Mutational analysis of a nanobody designed against a bacterial cupin domain-containing protein

The target is a bacterial cupin domain-containing protein, modelled with this sequence: MTSAYMQYPTGLDFCPLLEGLERDHCQCPHWGYVIEGSIRVNYEDGTEEVVGAGEIYYWPSGHTVFVEEAVKMVEFSPHDQMSQVLAHVVGKL

The starting nanobody, numbered sequentially along its chain, is: QVQLVESGGGLVQAGGSLRLSCAASGSNFDFIAEGWYRQAPGKQRELVAAILGATLIHYADSVKGRFTLSRDNAKNTVYLQMNSLKPEDTAVYYCNVLGIDSYWGQGTQVTVSS

This is the structural model for those sequences.
């Protein structure tokens, strides 16, 4: 398992950063907790959810995210899958 | 606007060490990622190491175990500690930060002699 603390600014859209992954979505599942702010998750089937401060989340494979309000969050992910996604995302920078 | 100032490059013999610094200055700016890229003559720019968020660090395979990326949040400065340097590490090293926009430093030359 990889554990992370993350801060992301308002307006950050992961869609362009995830292009090139399977079906242009993150396939790594995430479990986490939002400390501050809010983040919107969109799934391949067209559904979405918004996770706000004080809320626990589970994001199964096949998602993208958009930061609605600058977020502070703790997230846990399977190590191998997260490593692949991280390598892809930082390569897009 | 954000300005990036790279320092710490130079000439070093193989097996030696250098520490690169990238100091960010300007108005309030939340970074999502920052890291180091390098470009050797006649080659494409390549990722060396980057931090995503606050704690997720990725290293290129060619530098794993030799280079260490770290951040001093109080100084808005990212460091690249380069150990066991090889002639193949010779390149211009660029600092990059990503927030809403992407910003690049001017580059610092690292030359490793055999």
């Amino acid at each position: 398992m990889t554990s992370a603390y993350m801060q992301y600014p308002t307006g950050l859209d992961f869609c362009p950063l995830l292009e090139g992954l399977e079906r242009d979505h993150c396939q790594c599942p995430h479990w986490g907790y939002v400390i501050e702010g809010s983040i919107r998750v969109n799934y391949e089937d067209g559904t979405e959810e918004v996770v706000g401060a004080g809320e626990i989340y589970y994001w199964p494979s096949g998602h993208t995210v958009f930061v609605e309000e600058a977020v502070k969050m703790v997230e846990f992910s399977p190590h191998d899958q997260m490593s692949q996604v991280l390598a892809h995302v930082v390569g897009k920078l | 606007q954000v300005q990036l100032v790279e320092s710490g490059g130079g000439l070093v013999q193989a097996g030696g060490s250098l520490r690169l610094s990238c100091a960010a200055s300007g108005s309030n700016f939340d970074f999502i990622a920052e890291g180091w890229y390098r470009q050797a003559p006649g080659k494409q720019r390549e990722l060396v190491a980057a931090i995503l968020g606050a704690t997720l660090i990725h290293y290129a395979d060619s530098v794993k175990g030799r280079f260490t990326l770290s951040r001093d949040n109080a100084k808005n400065t990212v460091y690249l500690q380069m150990n066991s340097l090889k002639p193949e590490d010779t390149a211009v090293y660029y600092c990059n930060v990503l927030g809403i926009d992407s910003y690049w430093g001017q580059g610092t030359q690292v030359t490793v002699s055999s």

All structures and binding outcomes here are predictions from a modelled interface, not measurements.

The first variant combines L52F in CDR2 with L98W in CDR3, and predicted affinity increases greatly over the starting design. Binder L52 rests against target L86 and V89, while the larger F52 also reaches target Y8, F14 and L93. Binder W98 keeps the leucine's contact with target L93 and adds target L12. Although binder A33 and A50 lose their packing, the aromatic rings probably cover this hydrophobic surface more fully. Both mutations are carried forward in the reference, the best design so far.

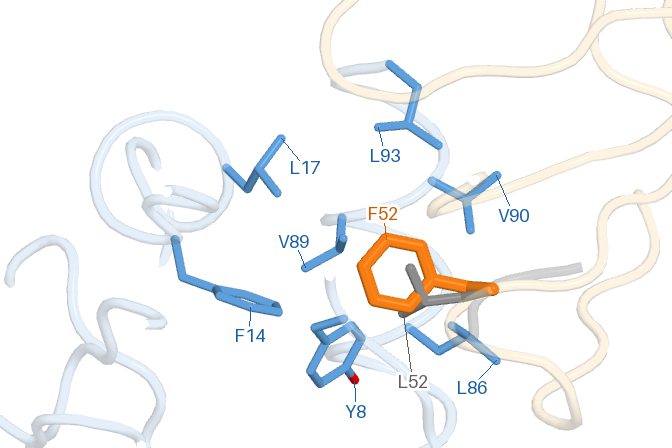
L52F is shown with the old side chain in gray, the new one in orange, and target Y8, F14, L17, L86, V89, V90 and L93 in blue. Dashes in these pictures mark polar contacts in a single prediction; some don't hold up in repeat predictions, and the text doesn't count them.

With L56Y in CDR2, the nanobody is far less likely to bind, by the model. Binder L56 sits between target strand residues A4 and M6 and helix residue L86. The variant cannot be placed reliably, but a long, polar-tipped ring may fit this nonpolar space poorly. Leucine stays.

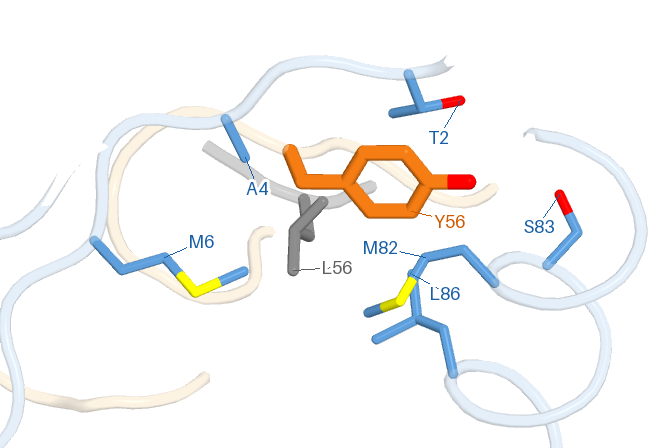
L56Y is shown with target T2, A4, M6, M82, S83 and L86.

The CDR2 pair G53S and T55G is inferior to the reference by the score. Binder G53 forms a backbone-to-backbone hydrogen bond with target Q7, whereas S53 only grazes target A4, Y5 and M6. Binder T55 lies against target Y5 and hydrogen-bonds to its backbone, and G55 does neither. The nanobody shifts, plausibly because its hold on the strand loosens, and the pair is dropped.

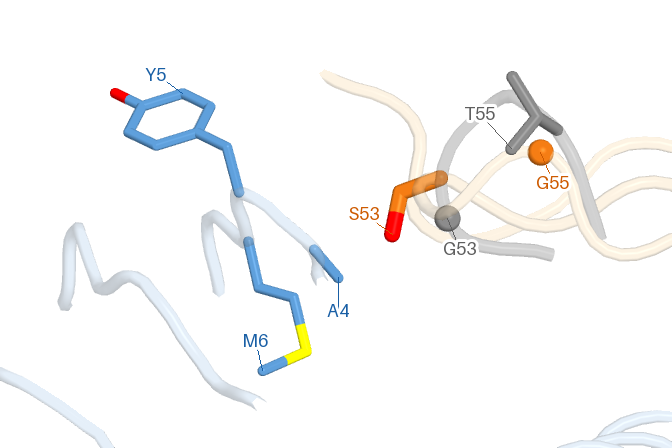
G53S and T55G are shown near target A4, Y5 and M6, with the old binder laid onto the new pose.

A50G, at the start of CDR2, sharply decreases predicted affinity. Binder A50 only brushes target V90, and the variant has no dependable placement, so the contacts do not explain so large a loss. Glycine may make the base of the loop too flexible. The reference is unchanged.

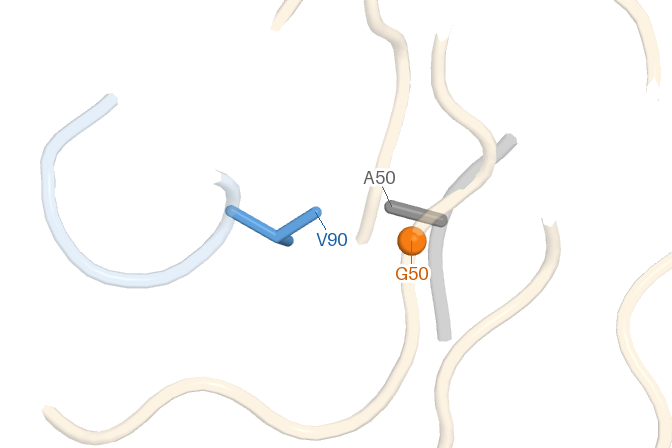
A50G is shown beside target V90.

A variant carrying A50V and L56F is less likely to bind, by the model. Binder V50 meets target L86 and V90, but F56 leaves target A4 and M6 for T2, H79, M82 and S83, retaining L86. The nanobody moves, its F52 loses target F14 and V89, and its G53 loses the hydrogen bond. These losses appear to outweigh the added contacts, and neither mutation is kept.

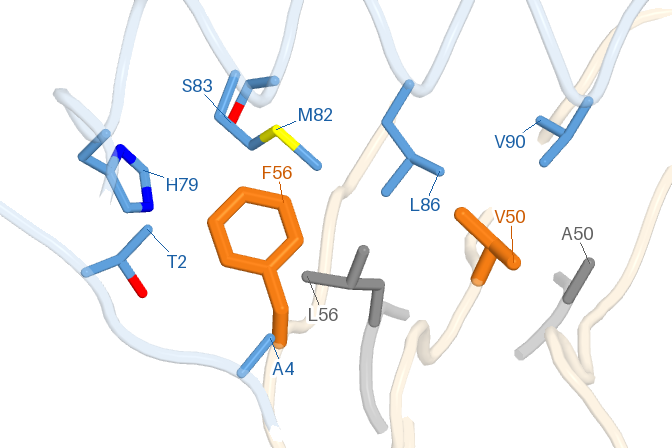
L56F and A50V are shown with target T2, A4, H79, M82, S83, L86 and V90.

Combining D30N in CDR1 with I57Y in CDR2 decreases predicted affinity. Both before and after, binder position 30 only skims target P9, and position 57 only skims target L86. Elsewhere, binder I32 gains target Y8 while the bond from binder G53 to target Q7 disappears, so the effect may be indirect. The reference stands.

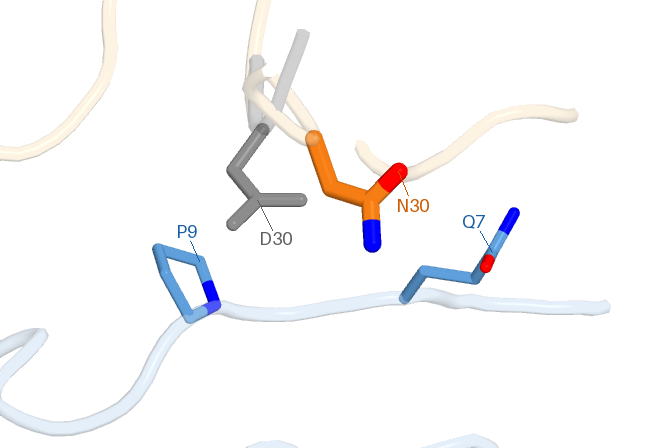
D30N is shown near target Q7 and P9.

F52L together with T55I is far inferior by the score. The pair removes the ring that spans target Y8, F14, L86, V89 and L93, along with the hydroxyl that bonds to the backbone of target Y5. Either loss could matter, but the modelled complex is too uncertain to show new contacts. Both mutations are discarded.

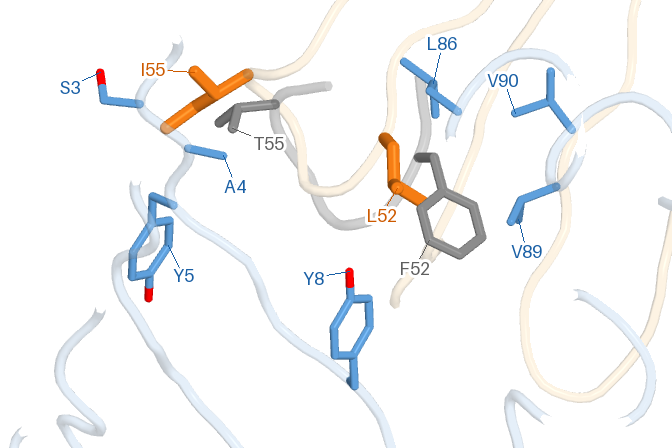
F52L and T55I are shown with target S3, A4, Y5, Y8, L86, V89 and V90.

With A50M and A54F, both in CDR2, the nanobody is more likely to bind, by the model. Each alanine makes only glancing contact, whereas M50 settles against target V90 and F54 against target Y5 and Q7. Binder F52 also reaches target L17. The larger side chains seem to fill unused space beside the helix and the strand, although their separate contributions are unknown. This variant becomes the reference.

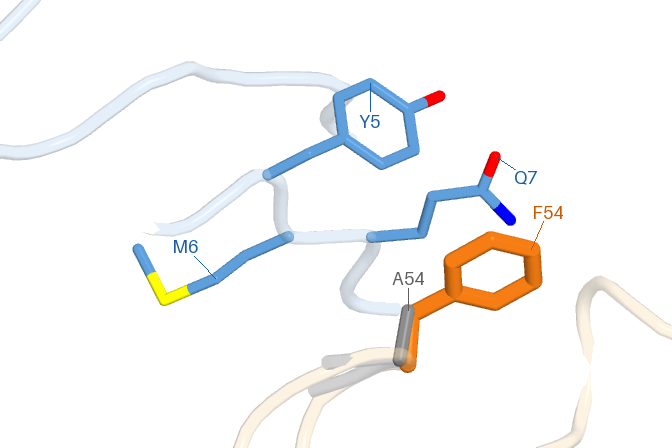
A54F is shown with target Y5, M6 and Q7.

Introducing G53P and L56N greatly decreases predicted affinity. In the reference, binder G53 bonds to target Q7, and binder L56 contacts target A4, M6, M82 and L86. Proline restricts the backbone and lacks an amide hydrogen, while asparagine brings a polar group into a nonpolar site. Both are plausible causes, though no trustworthy structure emerges to test them, and neither mutation is retained.

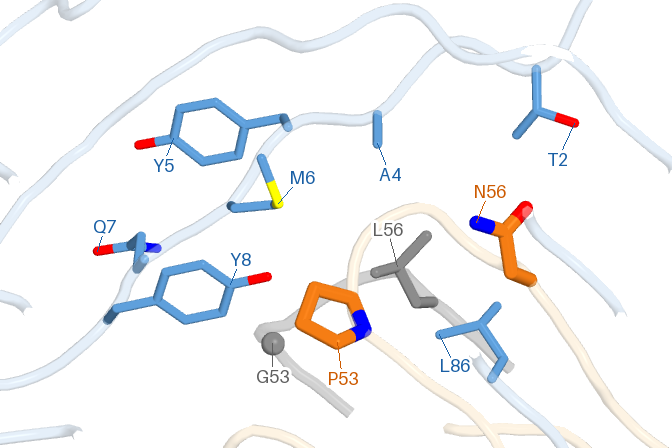
L56N and G53P are shown with target T2, A4, Y5, M6, Q7, Y8 and L86.

H58Y, at the end of CDR2, is about level with the reference by the score. Tyrosine lies on target L86, A87 and V90 just as histidine does, though binder F52 loses target L17. Either flat ring appears to suit this face of the helix, and histidine remains.

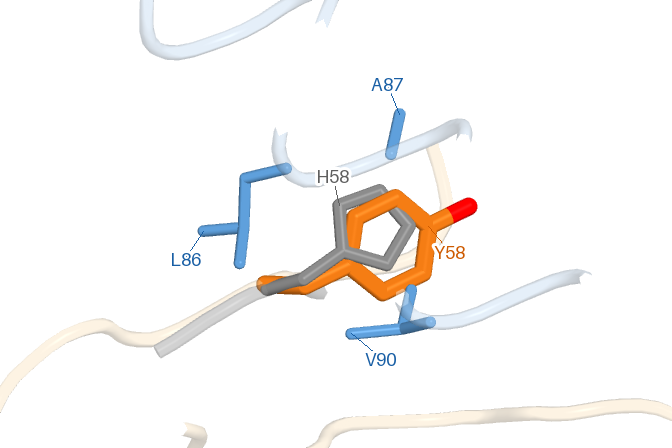
H58Y is shown against target L86, A87 and V90.

The F52Y variant is far less likely to bind, by the model. Tyrosine keeps target Y8, L86 and V89 but gives up F14, L17 and L93. The disturbance spreads, separating binder I32 from target P9 and binder L56 from target M6, and breaking the hydrogen bond of binder G53. Since only a hydroxyl is added, the pocket probably has no room or polar partner for it. Phenylalanine is kept.

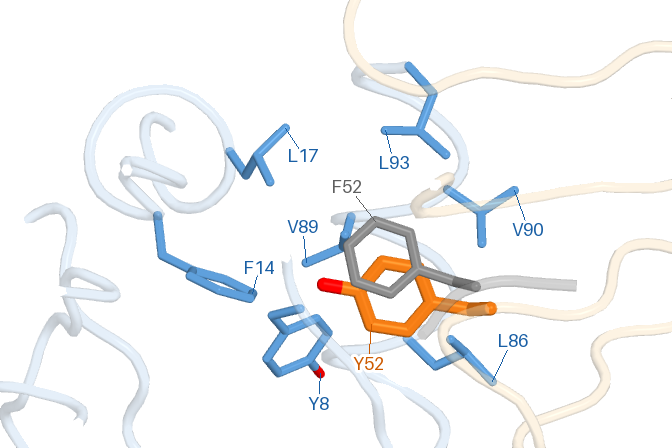
F52Y is shown among target Y8, F14, L17, L86, V89, V90 and L93.

Pairing F31L in CDR1 with G53V gives a variant that is far inferior by the score. Binder position 31 has no lasting target contact with either side chain. Binder V53 touches target M6 and Y8 in place of the bond to Q7, while binder F52 loses target L17 and L93 and binder F54 loses target Y5. Valine may wedge its neighbours away from the surface. The pair is set aside.

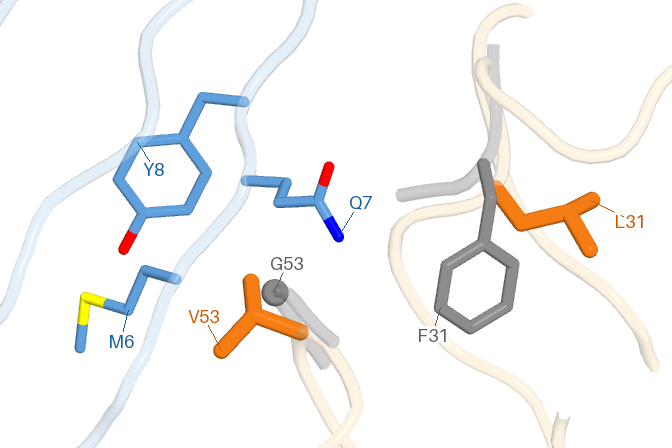
G53V and F31L are shown with target M6, Q7 and Y8.

F31Y leaves predicted affinity essentially unchanged. Neither ring engages the target consistently, which presumably explains why an added hydroxyl is tolerated here. The reference keeps F31.

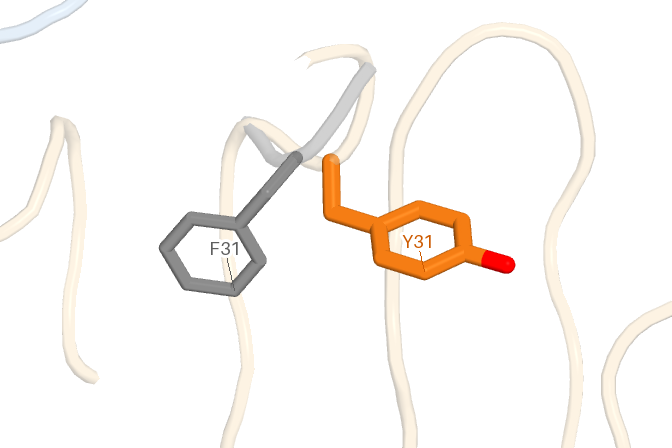
F31Y is shown with no target residue close enough to draw.

When T55G is combined with H58L, predicted affinity decreases. Binder G55 loses both the hydrogen bond and the packing at target Y5, and binder L58 holds target L86 and A87 but not V90. The nanobody repositions, with its framework residues Y37 and R45 bonding to the backbone of target V90 and L93, respectively. This apparently fails to compensate, as binder F52 also leaves target Y8, F14 and L17. Neither mutation is adopted.

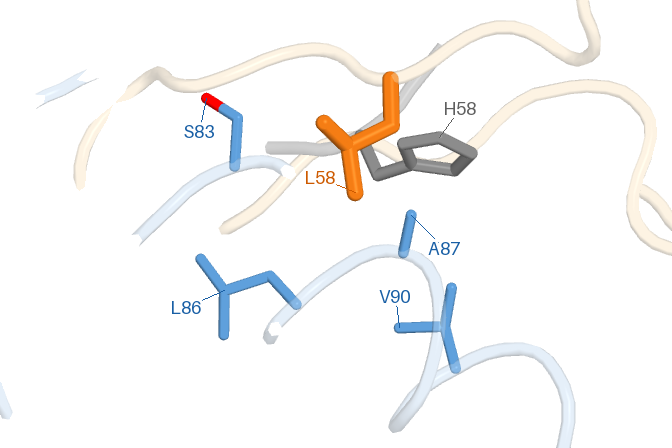
H58L is shown with target S83, L86, A87 and V90.

F29N in CDR1 and L56F together make binding far less likely, by the model. Binder F29 has no stable target contact, though it may support its own loop, while binder L56 fits among target A4, M6, M82 and L86. The variant's position on the target is unresolved. The result agrees with the other aromatic replacements at position 56, but F29N may contribute, and both mutations are dropped.

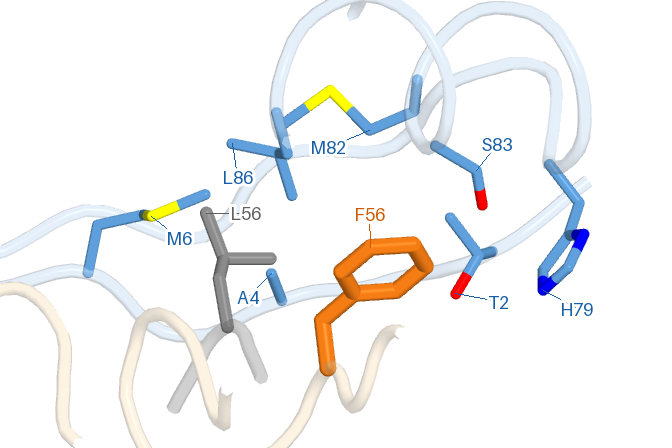
L56F is shown with target T2, A4, M6, H79, M82, S83 and L86.

The variant with M50Y and F52L is inferior by the score. Binder Y50 keeps target V90 and adds L93, but binder L52 retains only Y8 and L86 of the target pocket, and binder G53 loses its hydrogen bond. Extra contact along the helix does not seem to make up for an underfilled pocket, so the reference holds.

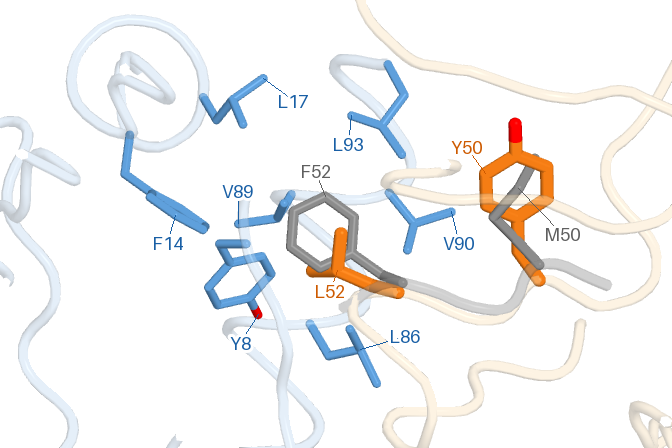
F52L and M50Y are shown with target Y8, F14, L17, L86, V89, V90 and L93.

F52S causes a large decrease in predicted affinity. A small polar serine replaces the ring enclosed by target Y8, F14, L17, L86, V89 and L93, and the model finds no convincing arrangement for the complex. The pocket is probably left largely empty. Binder F52 is retained.

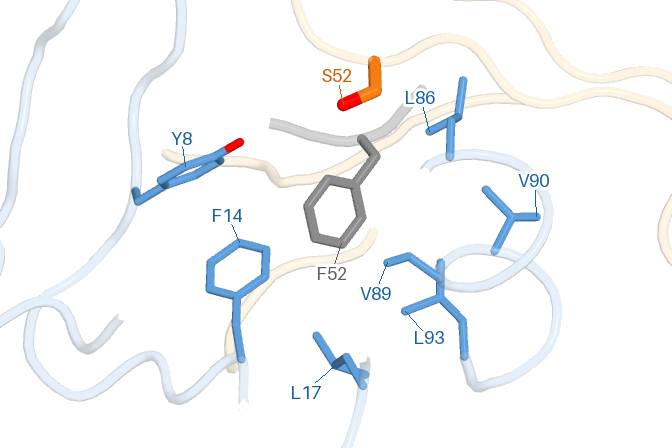
F52S is shown among target Y8, F14, L17, L86, V89, V90 and L93.

I100G in CDR3 is superior to the reference by the score. Neither isoleucine nor glycine makes persistent contact with the target, and the bond between binder G53 and target Q7 is lost, so the contacts do not account for the gain. Glycine might let the loop around binder W98 sit more comfortably. The mutation joins the reference.

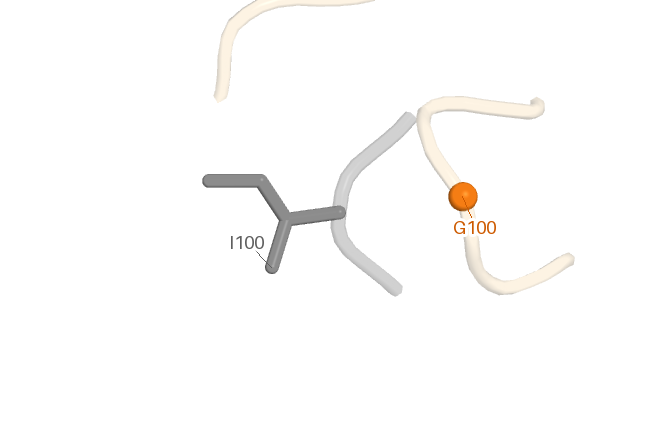
I100G is shown with no target residue near enough to draw.

With T55I alone, the nanobody is far less likely to bind, by the model. Isoleucine still lies against target Y5 and adds target A4, but it cannot form threonine's hydrogen bond to the Y5 backbone. Because packing survives, the missing bond is the likeliest cause, although the added bulk could also matter. Threonine stays.

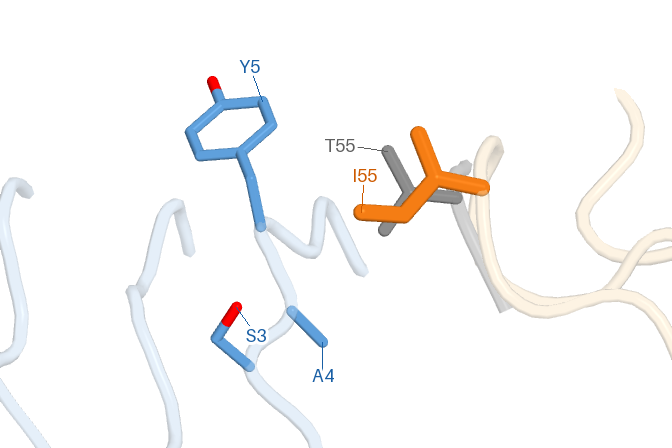
T55I is shown with target S3, A4 and Y5.

The best design overall carries A50M, L52F, A54F, L98W and I100G. It is far superior to the starting nanobody by the score, and its interface is modelled with confidence. Its sequence is: QVQLVESGGGLVQAGGSLRLSCAASGSNFDFIAEGWYRQAPGKQRELVAMIFGFTLIHYADSVKGRFTLSRDNAKNTVYLQMNSLKPEDTAVYYCNVWGGDSYWGQGTQVTVSS

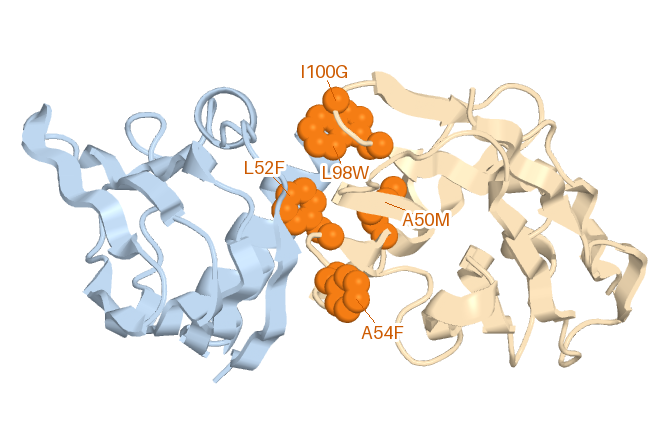
The whole final complex is shown with the target in pale blue, the binder in pale orange, and the side chains that differ from the start as orange spheres.

The predictions favor a mostly hydrophobic binder surface, led by CDR2, that bridges the target's N-terminal strand and its C-terminal helix. At the centre, binder position 52 does best with phenylalanine, which fills the pocket formed by target Y8, F14, L86, V89 and L93. Position 55 favors threonine, whose hydroxyl can bond to the backbone of target Y5, and position 56 favors leucine between target A4, M6, M82 and L86. Glycine appears preferable at position 53, perhaps for its size, since the best design lacks its hydrogen bond; its replacements, however, are tested only in pairs.

Around this core, the model favors large nonpolar side chains: binder M50 on target V90, binder F54 on target Y5 and Q7, and binder W98 on target L12, L17 and L93, although none is tested alone. Binder position 58 accepts histidine or tyrosine against the helix, and glycine is favored at position 100 for reasons that remain unclear. Binder I32 and L47, never varied, complete the interface. The predictions argue against polar or smaller side chains at position 52, aromatic or polar ones at 56, glycine at 50, added bulk at 53, and loss of the hydroxyl at 55.